The target is a PQQ-like domain protein from Leptospira.

Target sequence: MVIHRYDSEGKQLWKKKLGSPNVEDMAISILKLSDGNLLLSGGISGPSSQAVWLLKFSPKGETIWETKQRLGGHNFMGPIIESPDQGFFGVLSDGEGPMIVVKFDSNGRKIWEKKHSQRLYMANKILKNDKGYVILSYTKKKPAQYIDALLIQMDWDGNVSKEALRKNFP

Starting minibinder sequence: MEIDDTIQLYAKINGNVEEVVSIILEKLSEVPKDKGILVTIKFGKEIKVEIAQKIIKEVKKKTGRDIEWIFVSSKKPNEIFLTLLN

Backbone model:
């Protein structure tokens, strides 16, 4: 994988080769972090290994740290956001299984994961507010023809504190 | 109470410069002008500097905004991710 950085006028600032030669990149996303650095999140798939990939790098393209972790068998993170402690909070969602939330430290290492087995949700987006994380998701419930939009408020420890259900569209 | 939101937008495109610019402009119209923005574009192969520059210059010309740009080149062809950050 190669990353190219350009300024707003189109001047190439740097070019850097990242990742292992045998790694297939998956759905990649990049966050700008509160310390001015960047986080790359995604999946790494190869002939013999699959991992959730987190890479922190400087605005100049220098690698700060890199982690490759098997989290619930998924190849990549779903939505991920920076926590107030400069760690990260993300959701692993395959659309059919329970919602799994994961907390990482500021070095991208897993601190904990929590499985919400009674919540079969597809997480689309994570927001923050003064109480914790807000997860925008969809659920499939009985009767099976309905798909409901769901807002899930979690505290900073990943515990559900409130849910707001909106019934599906006619 | 405020919600701190990082906007990440995905678009599958054919890699045509005009189409890429059009999608970026549409998404930028949803973002307040006082917000910092990182646009990330993923190509299926190493992007030519000239193509990247065309995209950047057209967006600058039409919006006047200062935007951070990252282009990601991978082995898989023909997917473009646009990530807009507040």
């Amino acid at each position: 994988m190669v990353i190219h950085r350009y300024d707003s006028e189109g001047k190439q600032l740097w070019k850097k080769k990242l990742g292992s030669p045998n790694v297939e990149d998956m759905a990649i996303s990049i966050l700008k972090l509160s310390d001015g650095n960047l986080l790359l999140s995604g999946g790494i798939s190869g002939p013999s290994s699959q991992a959730v990939w987190l890479l922190k790098f400087s605005p100049k393209g220098e690698t700060i740290w890199e982690t490759k972790q098997r989290l619930g068998g998924h190849n990549f993170m779903g939505p991920i956001i920076e926590s107030p402690d400069q760690g990260f909070f993300g959701v692993l969602s395959d659309g059919e299984g329970p919602m799994i939330v994961v907390k990482f430290d500021s070095n991208g290492r897993k601190i904990w994961e929590k499985k919400h087995s009674q919540r079969l949700y597809m997480a689309n987006k994570i927001l923050k507010n003064d109480k914790g994380y807000v997860i925008l998701s969809y659920t499939k419930k009985k009767p099976a023809q309905y798909i409901d939009a769901l807002l899930i408020q979690m505290d900073w420890d990943g515990n559900v504190s409130k849910e707001a259900l909106r019934k599906n569209f006619p | 109470m405020e919600i701190d939101d990082t906007i990440q937008l995905y678009a599958k495109i054919n890699g045509n410069v005009e189409e890429v610019v059009s999608i970026i402009l549409e998404k930028l119209s949803e973002v307040p002008k006082d917000k910092g923005i990182l646009v990330t574009i993923k190509f299926g192969k190493e992007i030519k500097v000239e193509i990247a520059q065309k995209i950047i210059k057209e967006v600058k010309k039409k919006t006047g905004r200062d935007i951070e740009w990252i282009f990601v080149s991978s082995k898989k062809p023909n997917e473009i991710f646009l990530t807009l950050l507040n």

All structures and outcomes here were predicted by computation, not measured in an experiment.

D4E had no predicted effect on binding. Asp4, in a binder loop, had formed a salt bridge with target Lys128, while the longer glutamate lay against target Lys125 and Leu127. The exchange apparently came out even, and the starting design remained the template.

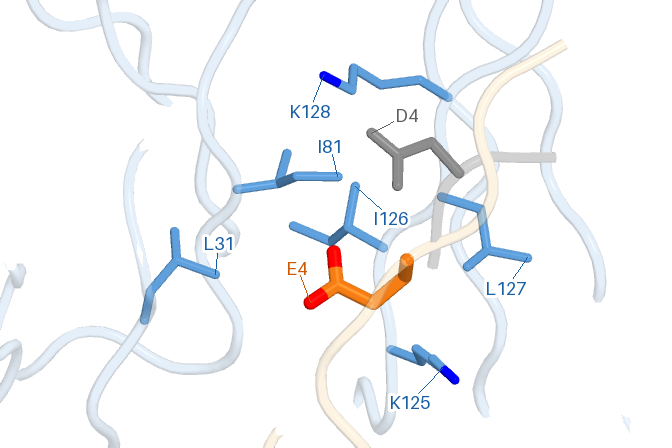
D4E near target Lys125, Leu127 and Lys128, with the old side chain gray, the new one orange and target residues blue. Throughout, dashed lines are the polar contacts of just the one model drawn; the text counts only contacts that most of the models share.

D4R+T6P left the binder's predicted affinity about the same. Arg4 could not keep the salt bridge to target Lys128, and Pro6 gave up threonine's faint contacts with target Leu31 and Lys125. Tolerance of a charge reversal suggested that this bridge contributed little.

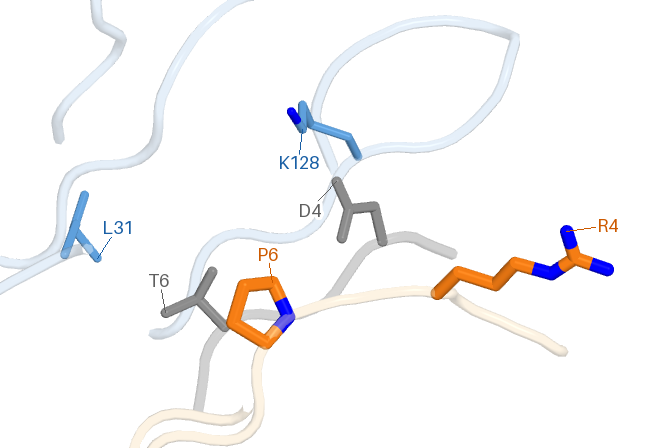
D4R+T6P beside target Leu31 and Lys128.

With T40Y, the binder was expected to bind much as before. In its second strand, Tyr40 kept threonine's contact with target Ile30 and also reached target Leu40. The extra hydrophobic contact brought no evident benefit, so Thr40 stayed.

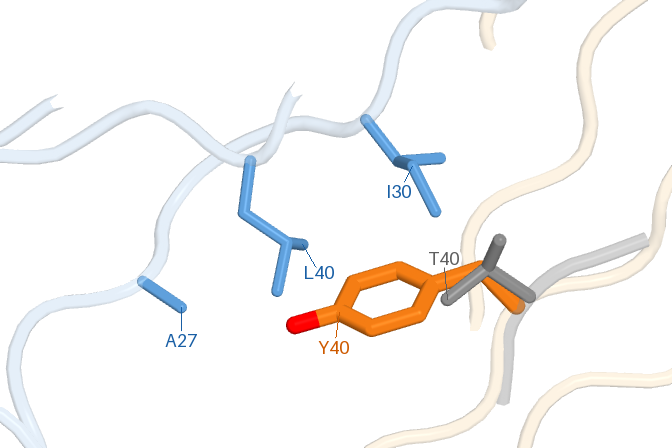
T40Y with target Ala27, Ile30 and Leu40.

For E46L+F71I+V72D, predicted binding deteriorated sharply. Binder Glu46 had paired with target Lys15, while in the third strand Phe71 had rested against target Tyr6 and Val72 against target Met1. The variant could not be placed reliably on the target. Losing an aromatic ring or putting a charge into a nonpolar contact could have been responsible, but neither was tested alone.

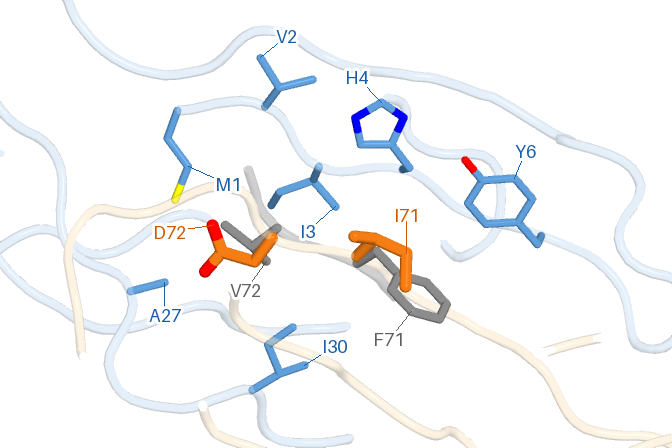
F71I+V72D with target Met1, His4 and Tyr6.

M1Q+T6V+E46R was computed to be unfavorable. Binder residue 1 still had no lasting contact, and Val6 settled against target Leu31, but Arg46 lost glutamate's contacts with target His4 and Lys15. Repulsion between the arginine and that lysine was a plausible cause, though not an isolated one.

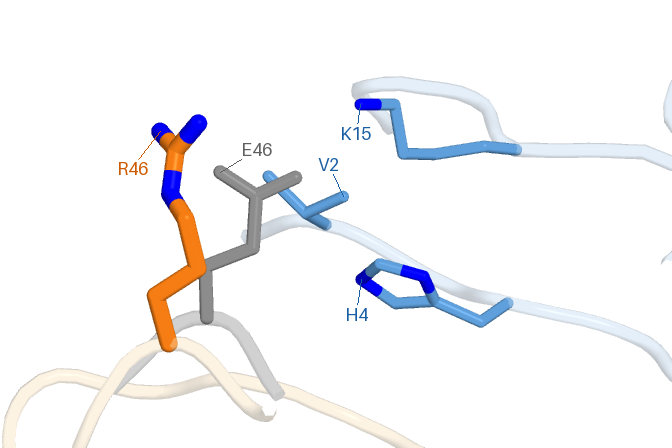
E46R with target Val2, His4 and Lys15.

E68V+F81Y lowered the predicted affinity. Glu68, in the binder's third strand, had formed salt bridges with target Arg5 and Lys32, whereas valine merely leaned on Arg5. Binder Tyr81 lost phenylalanine's marginal contact with target Ile28. The missing charge pairing seemed the likelier cost, although the tyrosine may have contributed.

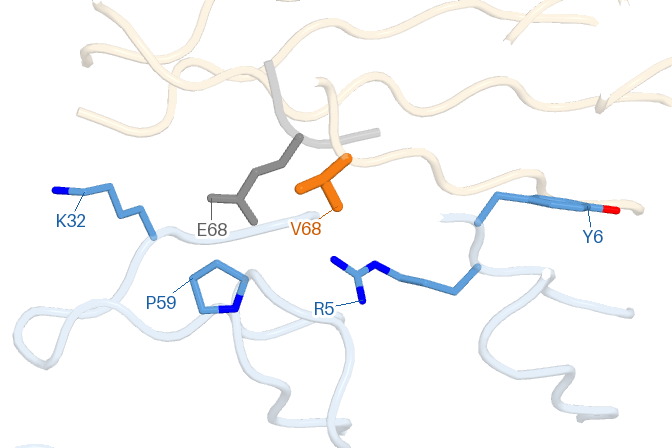
E68V with target Arg5 and Lys32.

With D4N+F71W, the binder was predicted to hold the target about as well as before. Asn4 only grazed target Lys128. Trp71 preserved both the backbone hydrogen bond to target His4 and the contact with target Tyr6, suggesting that either aromatic side chain could serve there.

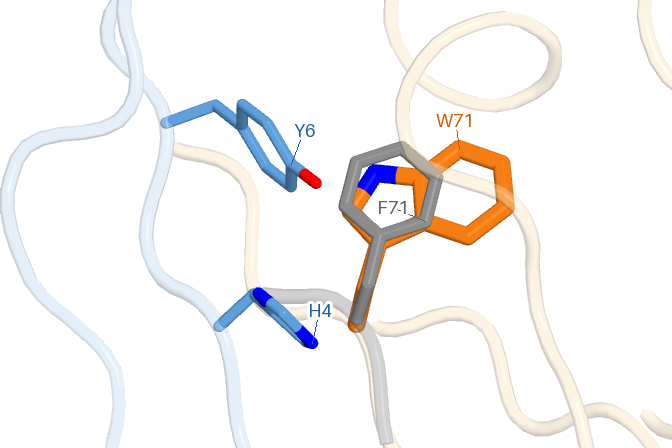
F71W beside target His4 and Tyr6.

For I56F+E68D+K76R, modelled binding deteriorated greatly, and no dependable bound arrangement emerged. Ile56, in the binder's second helix, had fitted against target Tyr6 and Gly10, where phenylalanine may have been too bulky. The shorter Asp68 might also have fallen short of target Arg5 and Lys32. Binder Lys76 had only brushed target Met26, but the blame could not be apportioned.

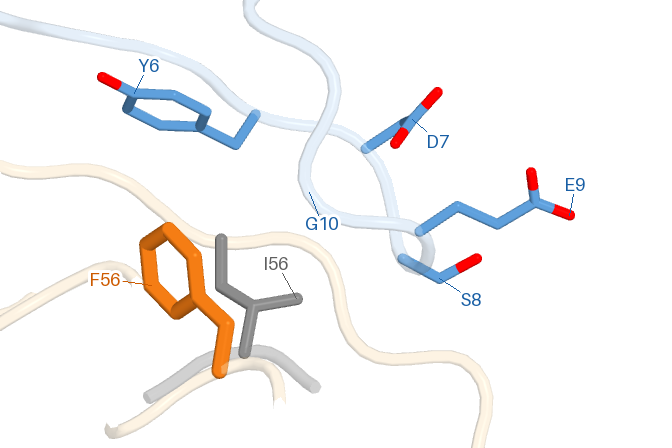
I56F with the target segment from Tyr6 to Gly10.

M1S+K76G+F81L was neutral in the prediction. Neither Ser1 nor Gly76 of the binder engaged the target consistently, while Leu81 met target Ile30. Nearby, binder Ser74 gained a hydrogen bond to the backbone of target Ala27, and binder Lys75 a salt bridge with target Glu24. These additions gave no net advantage, and the starting design was still the template.

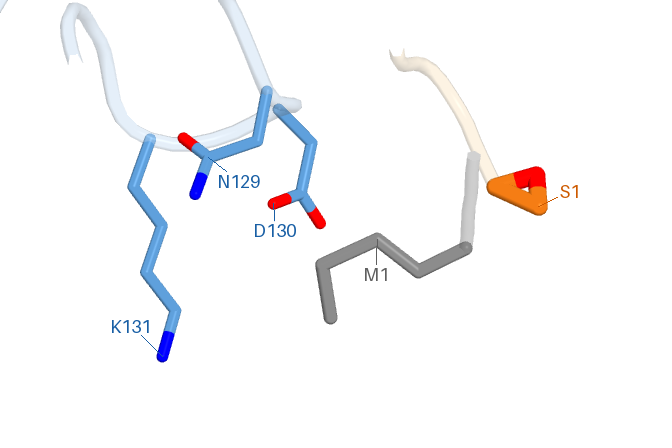
M1S with target Asn129, Asp130 and Lys131.

L38M+S73A raised the predicted affinity and became the template. In the binder's second strand, Leu38 had scarcely reached the target's own Leu38, whereas the flexible methionine lay against both that residue and target Ile30. Binder Ala73 kept the backbone hydrogen bond to target Val2. Binder Ile47 gained contacts with target Val2 and Ile3 as its neighbor Glu46 released target His4 and Lys15. Better nonpolar packing may explain the gain, though neither substitution was tried separately.

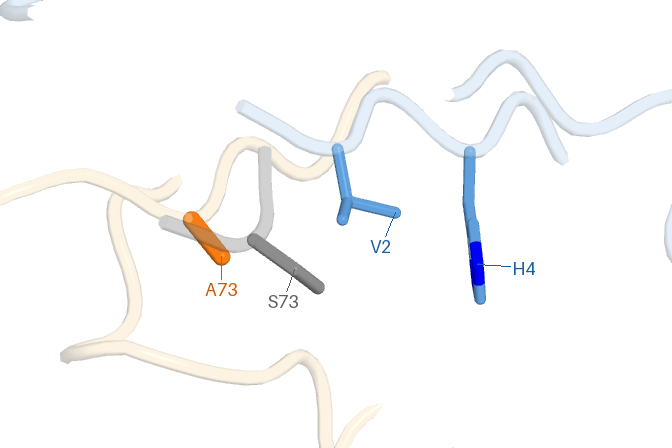
S73A beside target Val2 and His4.

With K42F, the binder was predicted to bind more tightly. Lys42, also in the second strand, had hydrogen-bonded to the backbone of target Ala27. The phenyl ring instead spread across target Ala27, Ile28 and Ser29, while binder Ser74 took up a hydrogen bond to that same Ala27 backbone. Binder Ile47 lost its recent contacts, but covering this strand with a flat, nonpolar ring apparently mattered more. Phe42 was carried forward.

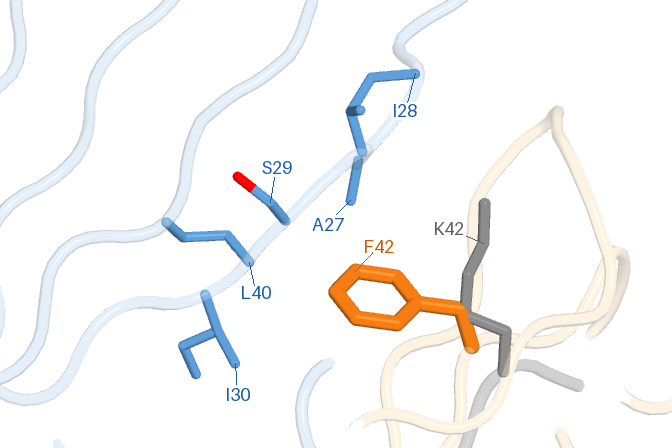
K42F with target Ala27, Ile28, Ser29, Ile30 and Leu40.

For E46N+I67Y+K76M, predicted binding held steady, and the template was retained. Binder Glu46, again engaged with target Val2, His4 and Lys15 in the template, gave way to an asparagine that only skimmed Val2. Tyr67 lost the backbone hydrogen bond to target Ser8, and Met76, like lysine, hardly met target Met26. New contacts, including a hydrogen bond from binder Gln8 to the backbone of target Ile28, may have compensated.

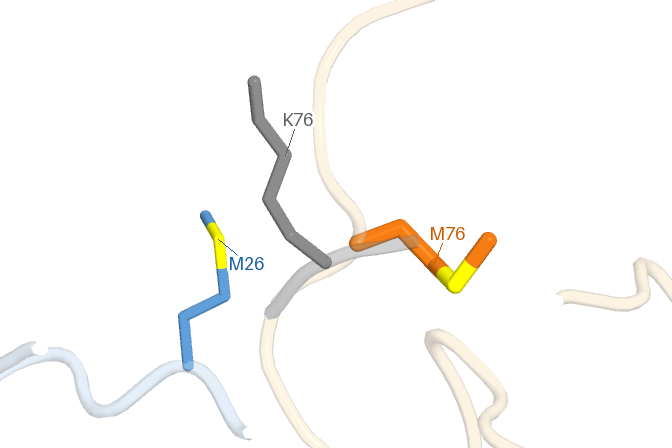
K76M near target Met26.

F42W was unfavorable for predicted binding and was dropped. The larger ring kept phenylalanine's contacts and extended to target Ile30, but binder Thr40 lost its hold on that residue, and binder Ser74 parted from target Met26 and Ala27. Tryptophan seemed to gain surface by displacing its neighbors.

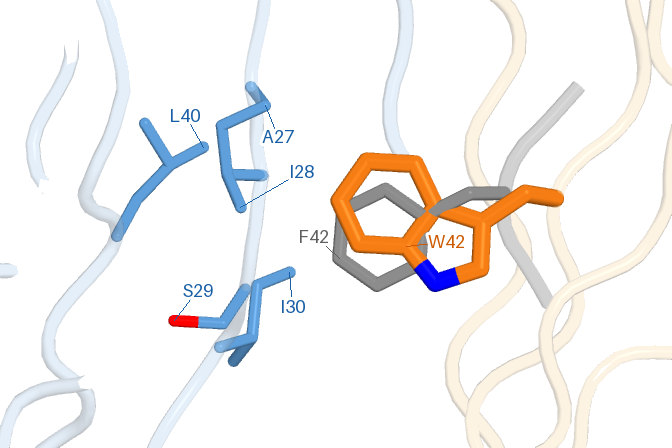
F42W with target Ala27 through Ile30 and Leu40.

D5Q+F42I+A73L reduced the computed affinity. Binder Ile42 reached only target Ala27, giving up the ring's contacts with Ile28 and Ser29. Leu73 kept its backbone bond and added packing against target Val2, but binder Lys75 lost its backbone bond to target Asp25. Binder residue 5 made no stable contact in either form. The result fitted a preference for phenylalanine at position 42, although bulk at position 73 could also have hurt.

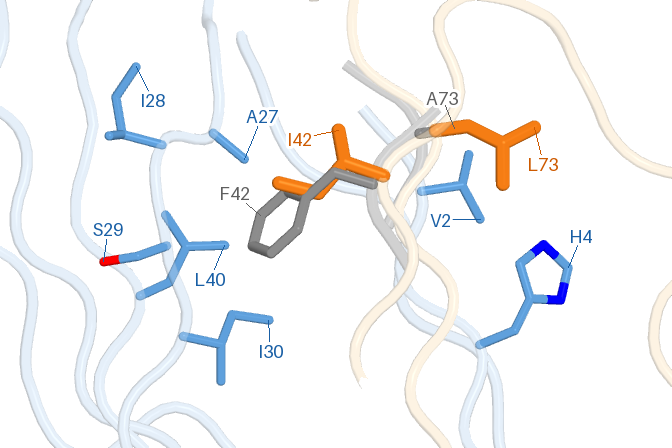
F42I+A73L with target Val2, His4 and Ala27 through Ile30.

With K57A+K76G, the binder was expected to bind more strongly, and this variant became the template. Ala57, in the second helix, shed a slight contact with target Glu9, while Gly76 lightly bordered target Asp25, Met26 and Ala27. Binder Val72 and Phe81 gained contacts with target Leu40 and Ile30, respectively. Glycine may have let the loop settle, but K76G had also appeared in a neutral variant, so the cause remained uncertain.

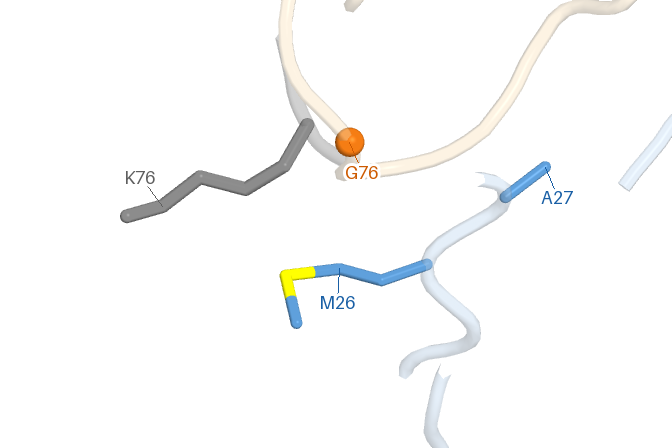
K76G near target Met26 and Ala27.

For K33Q+E79H+F81L, predicted binding improved, and the substitutions were kept. In the binder's fourth strand, Glu79 had hardly reached target Ile28, whereas histidine rested against it and hydrogen-bonded to its backbone. Leu81 retained only target Ser29 from phenylalanine's span of Ile28 to Ile30, and binder Gln8 gained a hydrogen bond to the backbone of target Ile30. Binder residue 33 stayed out of steady contact. The new hydrogen bonds offered a plausible explanation, without singling out one substitution.

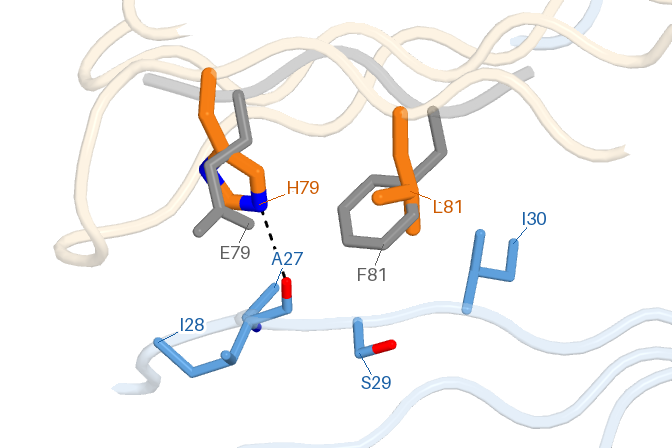
E79H+F81L with target Ala27, Ile28, Ser29 and Ile30.

That variant was the best overall, combining K33Q+L38M+K42F+K57A+S73A+K76G+E79H+F81L. It was predicted to bind far better than the starting design, with a confidently modelled interface.

Final sequence: MEIDDTIQLYAKINGNVEEVVSIILEKLSEVPQDKGIMVTIFFGKEIKVEIAQKIIAEVKKKTGRDIEWIFVASKGPNHILLTLLN

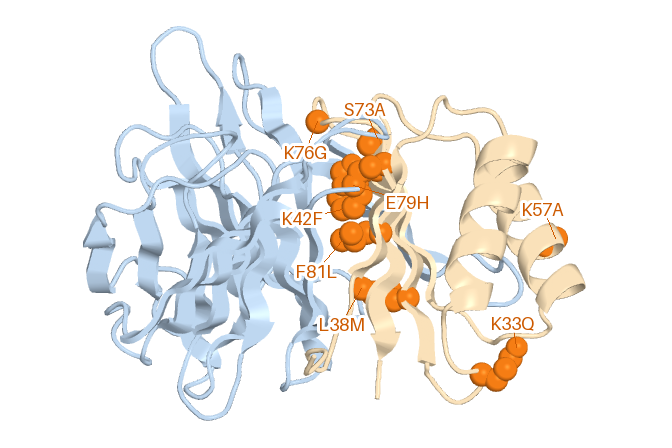
The final complex, with the target pale blue, the binder pale orange and side chains that differ from the start as orange spheres.

Taken together, the predictions favored a binder whose third strand paired through the backbone at positions 69, 71 and 73 with target Tyr6, His4 and Val2. Around target Tyr6, the better designs kept binder Trp69, Ile56 and an aromatic residue at position 71. They also kept nonpolar Val72 against target Met1, a small residue at position 73, and Glu68 opposite target Arg5 and Lys32.

Along target Ala27 to Ile30 and nearby Leu38, the predictions favored well-fitted nonpolar side chains and hydrogen bonds to the target backbone. Binder Phe42 had the clearest support, outperforming both lysine and tryptophan. Met38, Gly76, His79 and Leu81 were favored only as parts of combinations, and the salt bridges from binder positions 4 and 46 appeared dispensable.

The predictions argued directly against tryptophan at binder position 42. Less certainly, because the substitutions came in groups, they argued against isoleucine at 42 or 71, more bulk at 56 or 73, arginine at 46, aspartate at 72, and shortening or neutralizing Glu68.